# Shaping an antibody against a bacterial DUF4304 protein

The target is a bacterial DUF4304 domain-containing protein, possibly shown here as just one domain. The binder is an antibody Fv.

Target sequence: MDMKRWLDTLLSELQTEYLKSAGYRKQGRTFSRSRSGYTERFNVQGSSWNGTGVKWRFYLNVGIEFNDVPPELYWSYFSHTHWAARAEALVTDAPSDWNYDSNTDRVALKALLAQTIFAASRTLEARSADLRAEYLNKHYASRKSVGT

Starting design: VH: QVQLQQSDAELVKPGASVKISCKASGYNFTNYAMHWAKQKPEQGLEWIGYINPGNGSTKYNEKFKGKATLTADKSSSTAYMQLNSLTSEDSAVYFCKRSFFKHWGQGTTLTVSS VL: DIQMTQSPASLSVSVGETVTITCRASENVILFIAWYQQKQGKSPQLLVYAASKLADGVPSRFSGSGSGTQYSLKINSLQSEDFGSYYCQHEFGFTMTFGGGTRLEIK

Co-folded model of the target and the binder:
Amino acid sequence: MDMKRWLDTLLSELQTEYLKSAGYRKQGRTFSRSRSGYTERFNVQGSSWNGTGVKWRFYLNVGIEFNDVPPELYWSYFSHTHWAARAEALVTDAPSDWNYDSNTDRVALKALLAQTIFAASRTLEARSADLRAEYLNKHYASRKSVGT
Amino acid sequence: QVQLQQSDAELVKPGASVKISCKASGYNFTNYAMHWAKQKPEQGLEWIGYINPGNGSTKYNEKFKGKATLTADKSSSTAYMQLNSLTSEDSAVYFCKRSFFKHWGQGTTLTVSS
Amino acid sequence: DIQMTQSPASLSVSVGETVTITCRASENVILFIAWYQQKQGKSPQLLVYAASKLADGVPSRFSGSGSGTQYSLKINSLQSEDFGSYYCQHEFGFTMTFGGGTRLEIK
Repeated sequence: MDMKRWLDTLLSELQTEYLKSAGYRKQGRTFSRSRSGYTERFNVQGSSWNGTGVKWRFYLNVGIEFNDVPPELYWSYFSHTHWAARAEALVTDAPSDWNYDSNTDRVALKALLAQTIFAASRTLEARSADLRAEYLNKHYASRKSVGT
Repeated sequence: QVQLQQSDAELVKPGASVKISCKASGYNFTNYAMHWAKQKPEQGLEWIGYINPGNGSTKYNEKFKGKATLTADKSSSTAYMQLNSLTSEDSAVYFCKRSFFKHWGQGTTLTVSS
Repeated sequence: DIQMTQSPASLSVSVGETVTITCRASENVILFIAWYQQKQGKSPQLLVYAASKLADGVPSRFSGSGSGTQYSLKINSLQSEDFGSYYCQHEFGFTMTFGGGTRLEIK
């Protein structure tokens, strides 16, 4: 049983069934959509322990890239992001443990992923200005105030 | 195979409380919210609320705040709904339903009668 | 709270006819719509999920469509076993609401 292909197929179905009509593009295991003033990205990250005899697992990573801010920082899951977090940090109802096997209910997992992505997107929209200010303060204000 | 097995029908007096159970099997209980719905005779389905069994988080339809209390026991994979201060308006069939479409309990009939 | 307005409330039709049941959501529910059939004394049974995906084992005479705030269930060539009640349901925002239901009766 190819559990890597199982997940890749599920993510393609997720794109077709839920995310494409909402304006998302898929590249590999990353879904992205342009918003007013930023790009949001959602990445499905397989556990490094997958295929070692432990239960198969992934994580949902969330990233934001502001249009008017230079892309000076990189995160391992995103090429250009100014802020990133796990989805469960943004969405109270998101599972922190995304385990799966060949018997996993694909219909429900796709729906849970889609709803978590949409909930995280609403949180990013509500917080985008604050997240931008936080990034600029941490990155530039600290550098400008350095007397060391 | 996913199964949701609800507790047996209840006949109770006005003013009492009742606790309805929903035992889940065939999936990872903590991965999916458990919802509850009410259906009075000849009437439609009405959402009561949900519980996230993984972290205990709940959300209620405003109509049922103070009426219903949702809990879950991870060790037994069982969700519970307690209904308080019962009146004849609470007589209905109550369903548990796992999030995302397909899976419903068989229903528990509650009759509130003096 | 997202309201679901389902119509018609009841419909009297003959075997072989085509029927359409509609649901309007008060907000965009982004395809988190399901349709259920309920027989008297039974729990609801899933017909359609994600607005248009047919559940396993459901006859192809059933179909769902719609997006945004407007959704429909269509039953082509109605069979005697299709009589009963039908409900739409949203599951957007980790909450849910049901439409008022449609009783489908033999004419």

The site spans helical residues between E17 and A22 and between V107 and R122, along with loop residues V91 to A94 and D105. Binder residues carry H: (heavy chain) or L: (light chain) and are numbered sequentially along each chain; target residues have no prefix.

At the start, H:Y32, H:F100, H:F101 and L:F32 lie against the V107 to R122 stretch, H:Y50 hydrogen-bonds to D93, and H:R98 forms a salt bridge with D105. Every structure and every effect of a substitution described here is computed, not measured.

## Design 1

Problem: What does L:I30H, in CDR-L1, do to the starting design?

Solution: Predicted affinity rises. Histidine lies against F118 as isoleucine did, and its flat ring may suit that aromatic neighbour better. Elsewhere, L:F92 reaches F118 and H:N52 gains a hydrogen bond to D93. This becomes the running best.

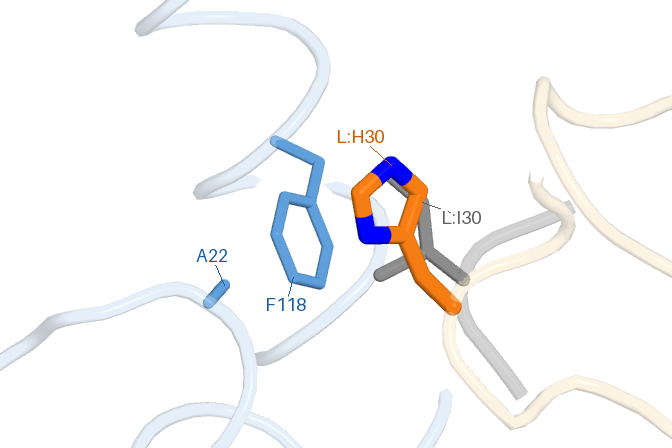
L:I30H beside A22 and F118, with the old side chain gray, the new one orange and target residues blue. The close-ups each come from a single predicted structure, whose polar contacts are dashed; the text follows the consensus of the predictions, so the two can differ.

## Design 2

Problem: How does H:S57H, in CDR-H2, compare with the running best?

Solution: Predicted affinity holds level. Serine only grazes T92 and D93, while the larger histidine rests on T92. That added contact is apparently too little to matter, and the substitution is set aside.

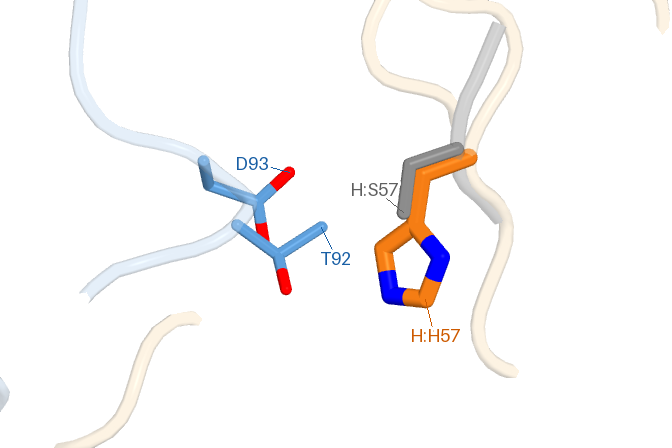
H:S57H near T92 and D93.

## Design 3

Problem: What follows from H:Y50R/L:F94V, in CDR-H2 and CDR-L3?

Solution: There is no clear predicted change. Arginine replaces tyrosine's hydrogen bond and packing at D93 with a salt bridge. The small valine gives up phenylalanine's contacts with V91 and Q115 and only brushes D93. Better charge pairing may offset poorer packing. Neither substitution is kept.

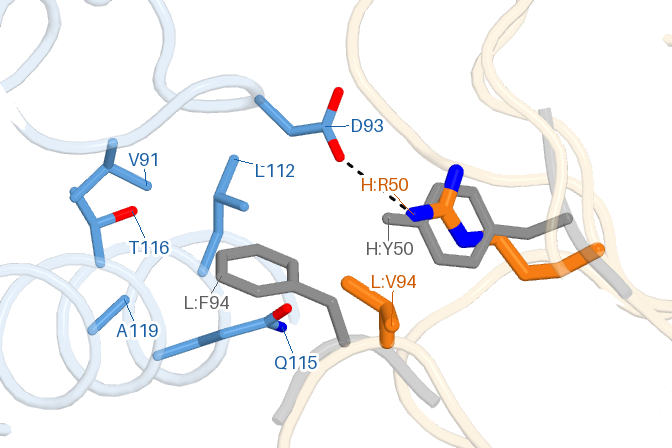
H:Y50R/L:F94V with V91, D93 and Q115.

## Design 4

Problem: How does L:H30Y/L:L31N/L:E91S/L:G93N, across CDR-L1 and CDR-L3, fare?

Solution: It brings a predicted loss and is dropped. L:Y30 adds contact with A22, L:N31 hydrogen-bonds to S21 and the E17 backbone, and L:S91 keeps the backbone bond to Q115. L:N93 bonds to R122 instead of Q115, while L:F94 loses its own bond to Q115 and its packing on D93. The new polar contacts may not repay that disruption, since they must compete with water.

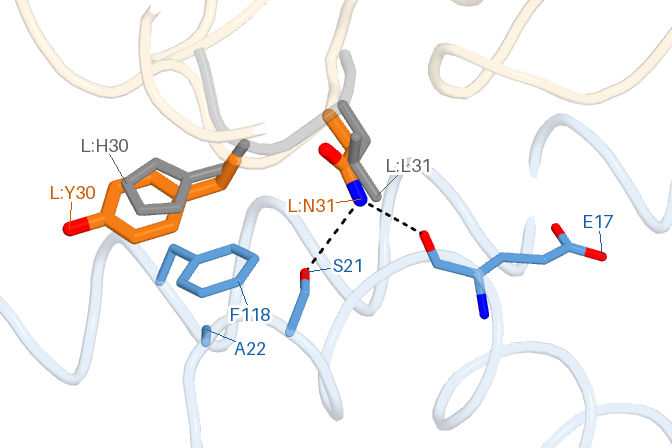
L:H30Y/L:L31N with E17, S21, A22 and F118.

## Design 5

Problem: What is the effect of H:Y32F/H:R98N/L:L31V/L:Y49E, spanning CDR-H1, CDR-H3, CDR-L1 and the light framework?

Solution: The set is predicted to destabilize the complex severely and is discarded. No reliable binding pose emerges, so only the old contacts offer clues. Asparagine cannot reproduce the H:R98 salt bridge to D105, and glutamate puts a charge where L:Y49 met the nonpolar V107. Both are plausible causes, but neither is tested alone.

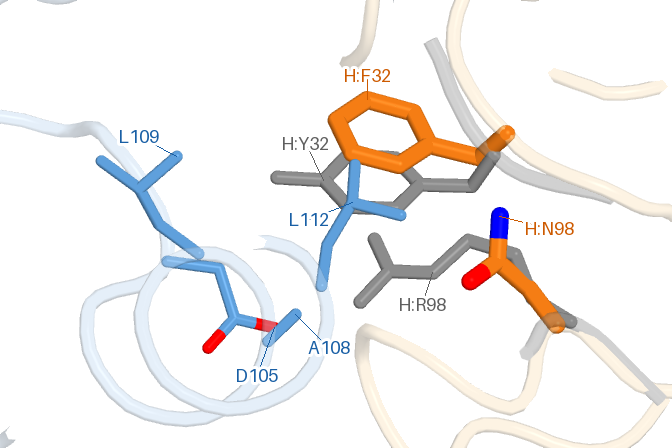
H:Y32F/H:R98N laid onto the earlier design's pose, near D105, A108 and L112.

## Design 6

Problem: What does adding a hydroxyl through L:F92Y, in CDR-L3, do?

Solution: The prediction stays about the same. Either ring sits against F118, and the hydroxyl finds no partner here. The running best stands.

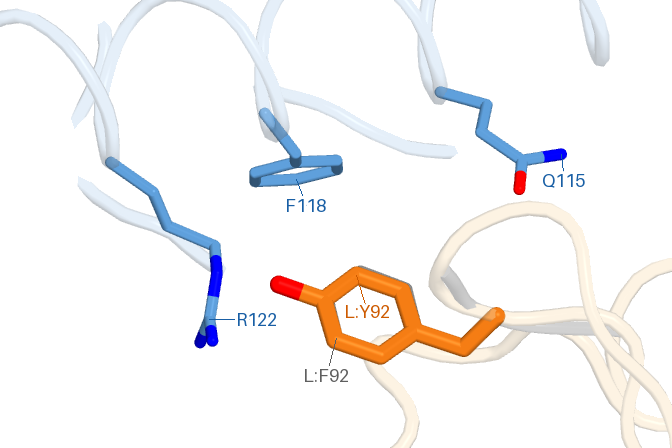
L:F92Y near Q115, F118 and R122.

## Design 7

Problem: Where does L:L31V/L:A50D/L:G93T/L:F94Y, touching all three light-chain CDRs, lead?

Solution: It leads to a large predicted loss and is not kept. L:D50 hydrogen-bonds to Y18, but brings a negative charge close to E17 where alanine was neutral, so repulsion is a likely contributor. L:T93 and L:Y94 also lose their backbone bonds to Q115. New contacts from L:V31 to Y18, and from L:Y94 to T116 and A119, evidently fail to compensate.

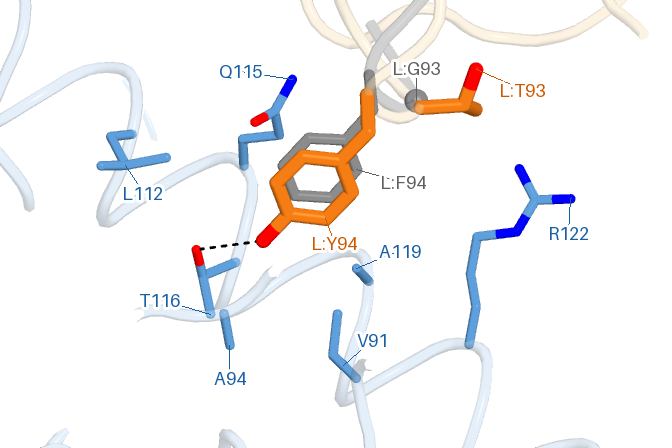
L:G93T/L:F94Y with V91, Q115, T116, A119 and R122.

## Design 8

Problem: What happens with H:S57H/L:G93D, in CDR-H2 and CDR-L3?

Solution: The pair is predicted to stabilize the complex. H:H57 now lies against both T92 and D93 and hydrogen-bonds to D93. L:D93 only skims R122, though their opposite charges may attract. L:F94 gains A119, while it and L:D93 lose the backbone bonds to Q115.

Since H:S57H alone was neutral, the gain may come from the aspartate or from the combination. Both enter the running best.

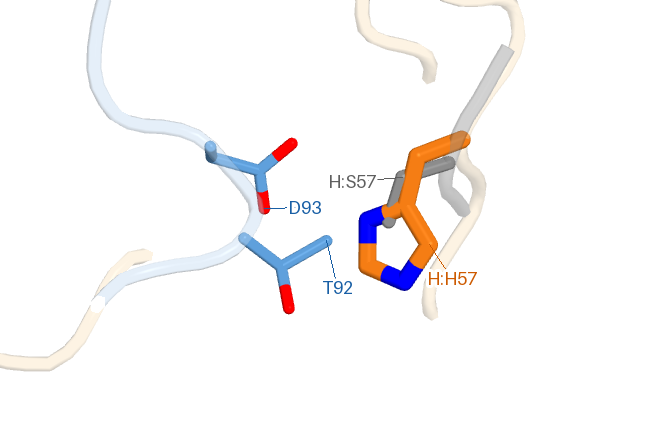
H:S57H with T92 and D93.

## Design 9

Problem: How does the complex respond to H:F101Q/L:L31F, in CDR-H3 and CDR-L1?

Solution: Predicted affinity falls. Phenylalanine at H:101 covered V107 and A111, whereas the polar glutamine scarcely reaches V107. L:F31 makes firmer contact with S21 than leucine did, but probably cannot make up for the lost hydrophobic packing. The pair is dropped.

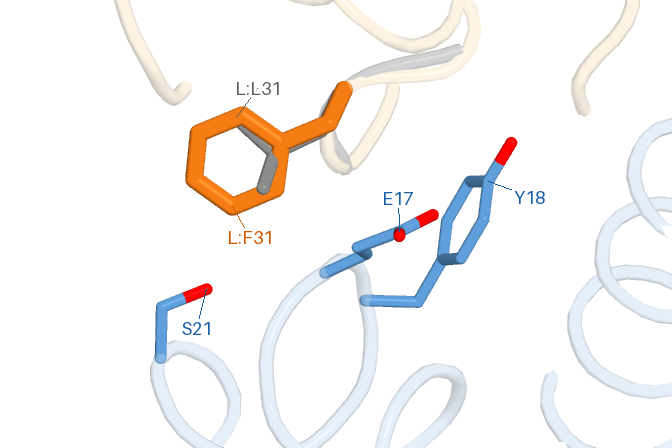
L:L31F near E17, Y18 and S21.

## Design 10

Problem: What comes of H:N55R, in CDR-H2?

Solution: The result is a predicted tie. Arginine keeps asparagine's hydrogen bond to the T92 backbone, adds one to the A94 backbone and lies against D93. Ordering such a flexible side chain may cost what these contacts earn. The running best is unchanged.

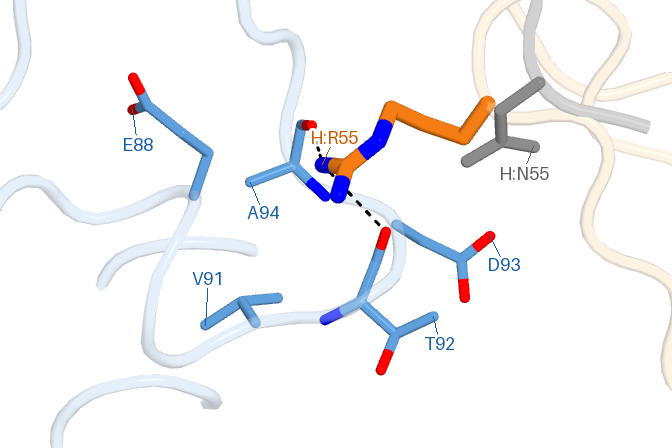
H:N55R with T92, D93 and A94.

## Design 11

Problem: What does L:H30Y, in CDR-L1, do on its own?

Solution: Predicted affinity is essentially unchanged. Tyrosine keeps the F118 contact and extends to A22, suggesting that either ring serves here. It also makes this substitution an unlikely sole cause of the loss in design 4. Histidine stays.

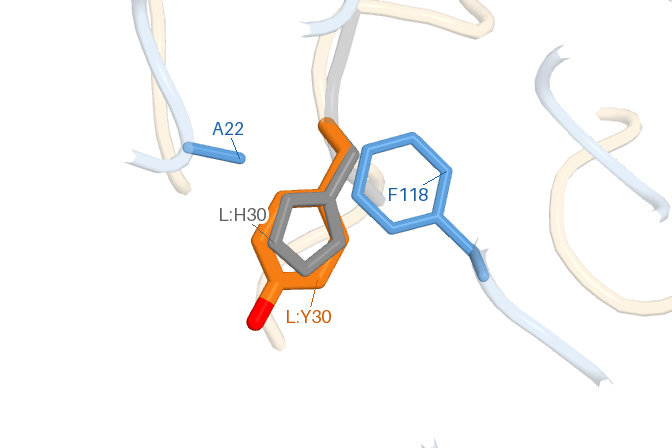
L:H30Y with A22 and F118.

## Design 12

Problem: How does H:H103S/L:Y49W/L:A50I/L:F92M, in CDR-H3, the light framework, CDR-L2 and CDR-L3, compare?

Solution: Predicted affinity falls sharply, and the set is rejected. The binder has no dependable pose. Previously, L:Y49 met V107, L:A50 met Y18 and L:F92 met F118, with H:H103 just grazing D105. Enlarging the neighbours L:49 and L:50 together may crowd the interface, but the cause remains unresolved.

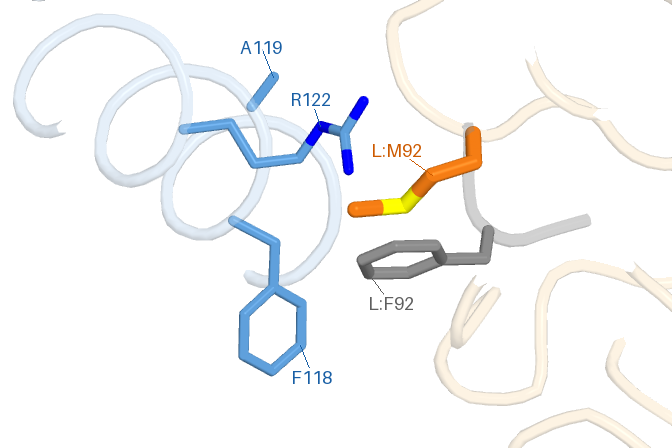
L:F92M near F118, A119 and R122.

## Design 13

Problem: What changes with L:F94R, in CDR-L3?

Solution: Neither a gain nor a loss is predicted. Arginine forms a salt bridge with D93 and a hydrogen bond to the T92 backbone, but gives up V91 and A119. H:Y50 also loses hold of D93, so the arginine seems to replace existing interactions more than add to them. Phenylalanine is retained.

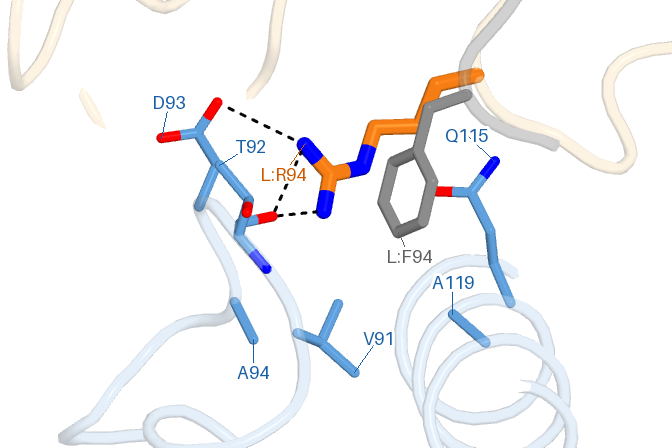
L:F94R with V91, T92, D93, Q115 and A119.

## Design 14

Problem: What is the outcome of L:F32W, in CDR-L1?

Solution: This single substitution gives a large predicted loss. Phenylalanine nestles among Y18, A111, A114, Q115 and F118. Tryptophan keeps the others but loses F118, suggesting that its larger ring system cannot seat properly in this pocket. It is not kept.

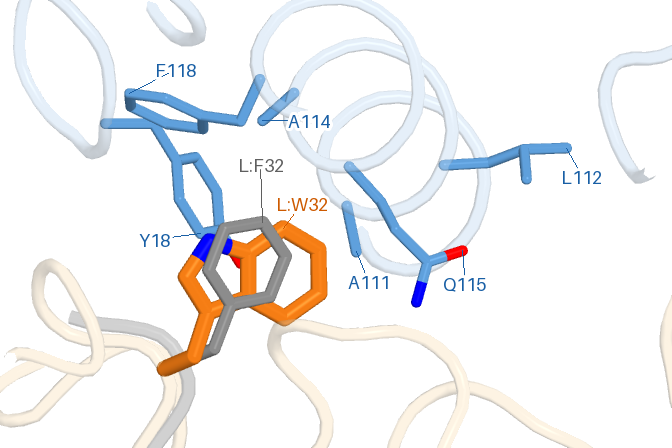
L:F32W among Y18, A111, A114, Q115 and F118.

## Design 15

Problem: How does H:F101M/L:Y49H, in CDR-H3 and the light framework, perform?

Solution: It is predicted to destabilize the complex and is dropped. L:H49 still touches V107, but H:M101 makes no lasting contact where phenylalanine covered V107 and A111. Together with design 9, this suggests that H:101 benefits from a ring, though neither design isolates it.

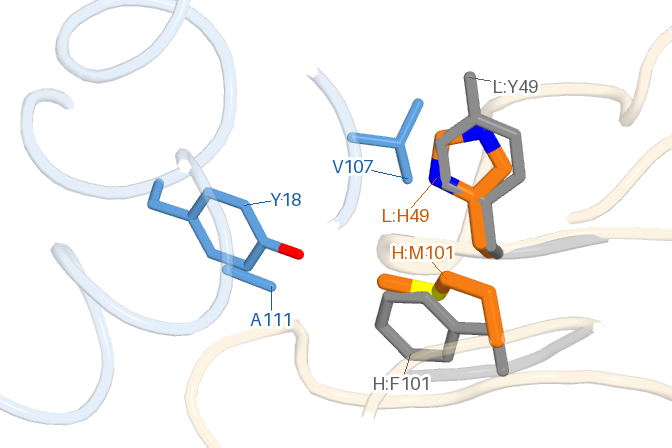
H:F101M/L:Y49H with Y18, V107 and A111.

## Design 16

Problem: What results from H:N55K/H:F101Y/L:F32L/L:F92Y, in CDR-H2, CDR-H3, CDR-L1 and CDR-L3?

Solution: The result is a predicted gain, and all four join the running best. H:Y101 preserves packing on V107 and A111 and adds a hydrogen bond to Y18. The smaller L:L32 retains the pocket contacts, including F118. L:Y92 stays on F118 and now hydrogen-bonds to R122, which it did not do in design 6. H:K55 bonds to the backbone of A94 instead of T92.

Elsewhere, L:L31 settles against Y18 and L:K53 loses its salt bridge to E17. Adding polar contacts while preserving packing may explain the gain, but no one substitution can be credited.

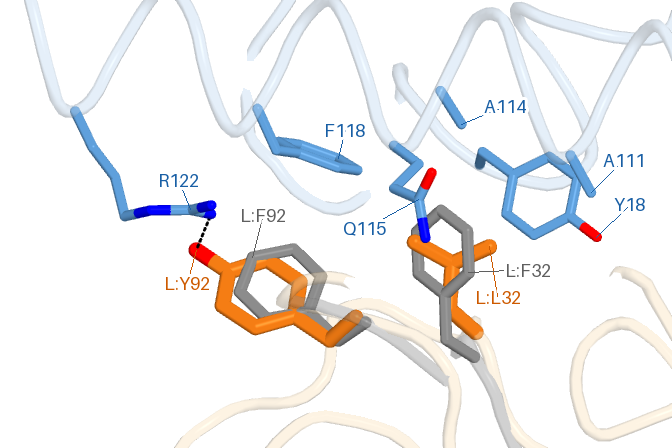
L:F32L/L:F92Y with Y18, A111, A114, Q115, F118 and R122.

## Design 17

Problem: What does H:N31S/H:N52D/L:Y49V/L:K53T, in CDR-H1, CDR-H2, the light framework and CDR-L2, do?

Solution: Predicted affinity falls, so the running best stands. H:D52 replaces a hydrogen bond to D93 with a like charge beside it, a probable penalty. The shorter L:T53 also lets go of most of lysine's contact with E17. L:V49 still meets V107, and H:S31 is as peripheral to L112 as asparagine was.

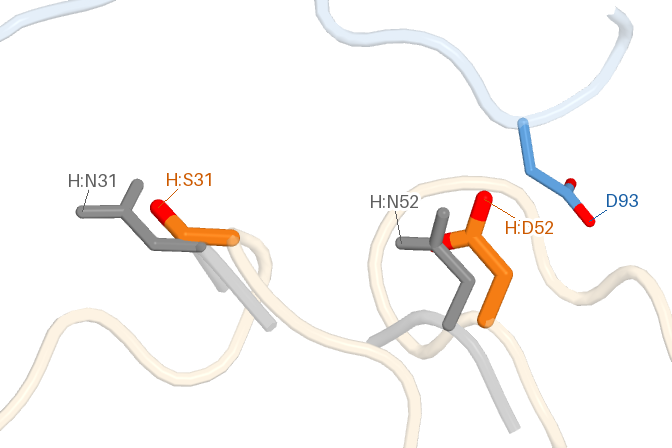
H:N31S/H:N52D, with target residue D93.

## What the predictions favor

Design 16 is the best overall, with a confidently modelled interface and a large predicted gain over the start. It carries H:N55K/H:S57H/H:F101Y/L:I30H/L:F32L/L:F92Y/L:G93D.

Final design: VH: QVQLQQSDAELVKPGASVKISCKASGYNFTNYAMHWAKQKPEQGLEWIGYINPGKGHTKYNEKFKGKATLTADKSSSTAYMQLNSLTSEDSAVYFCKRSFYKHWGQGTTLTVSS VL: DIQMTQSPASLSVSVGETVTITCRASENVHLLIAWYQQKQGKSPQLLVYAASKLADGVPSRFSGSGSGTQYSLKINSLQSEDFGSYYCQHEYDFTMTFGGGTRLEIK

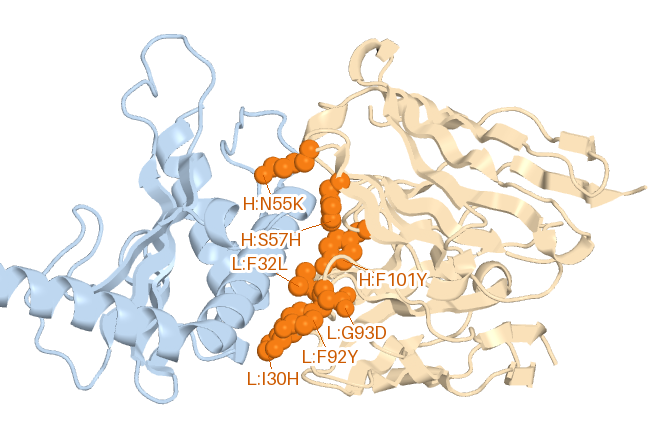
The final complex, with the target pale blue, the binder pale orange and side chains that differ from the start as orange spheres.

Against the helical face, the predictions favor close-fitting hydrophobic side chains. The pocket by Y18 and F118 accepts leucine or phenylalanine at L:32. F118 pairs well with rings at L:30 and L:92, and V107 and A111 with an aromatic at H:101. Tyrosines at H:101 and L:92 can also hydrogen-bond to Y18 and R122. H:Y32 and H:F100 cover A108 and L112 in the best design, though their importance is never tested separately.

Around the acidic residues, the predictions favor hydrogen-bond donors and complementary charge: H:Y50, H:N52 and H:H57 at D93, and H:R98 at D105. Extra arginines near D93 bring no clear predicted benefit.

The clearest thing to avoid is tryptophan at L:32. Combined substitutions also argue against negative charge beside E17 or D93, losing the ring at H:101, and enlarging L:49 and L:50 together.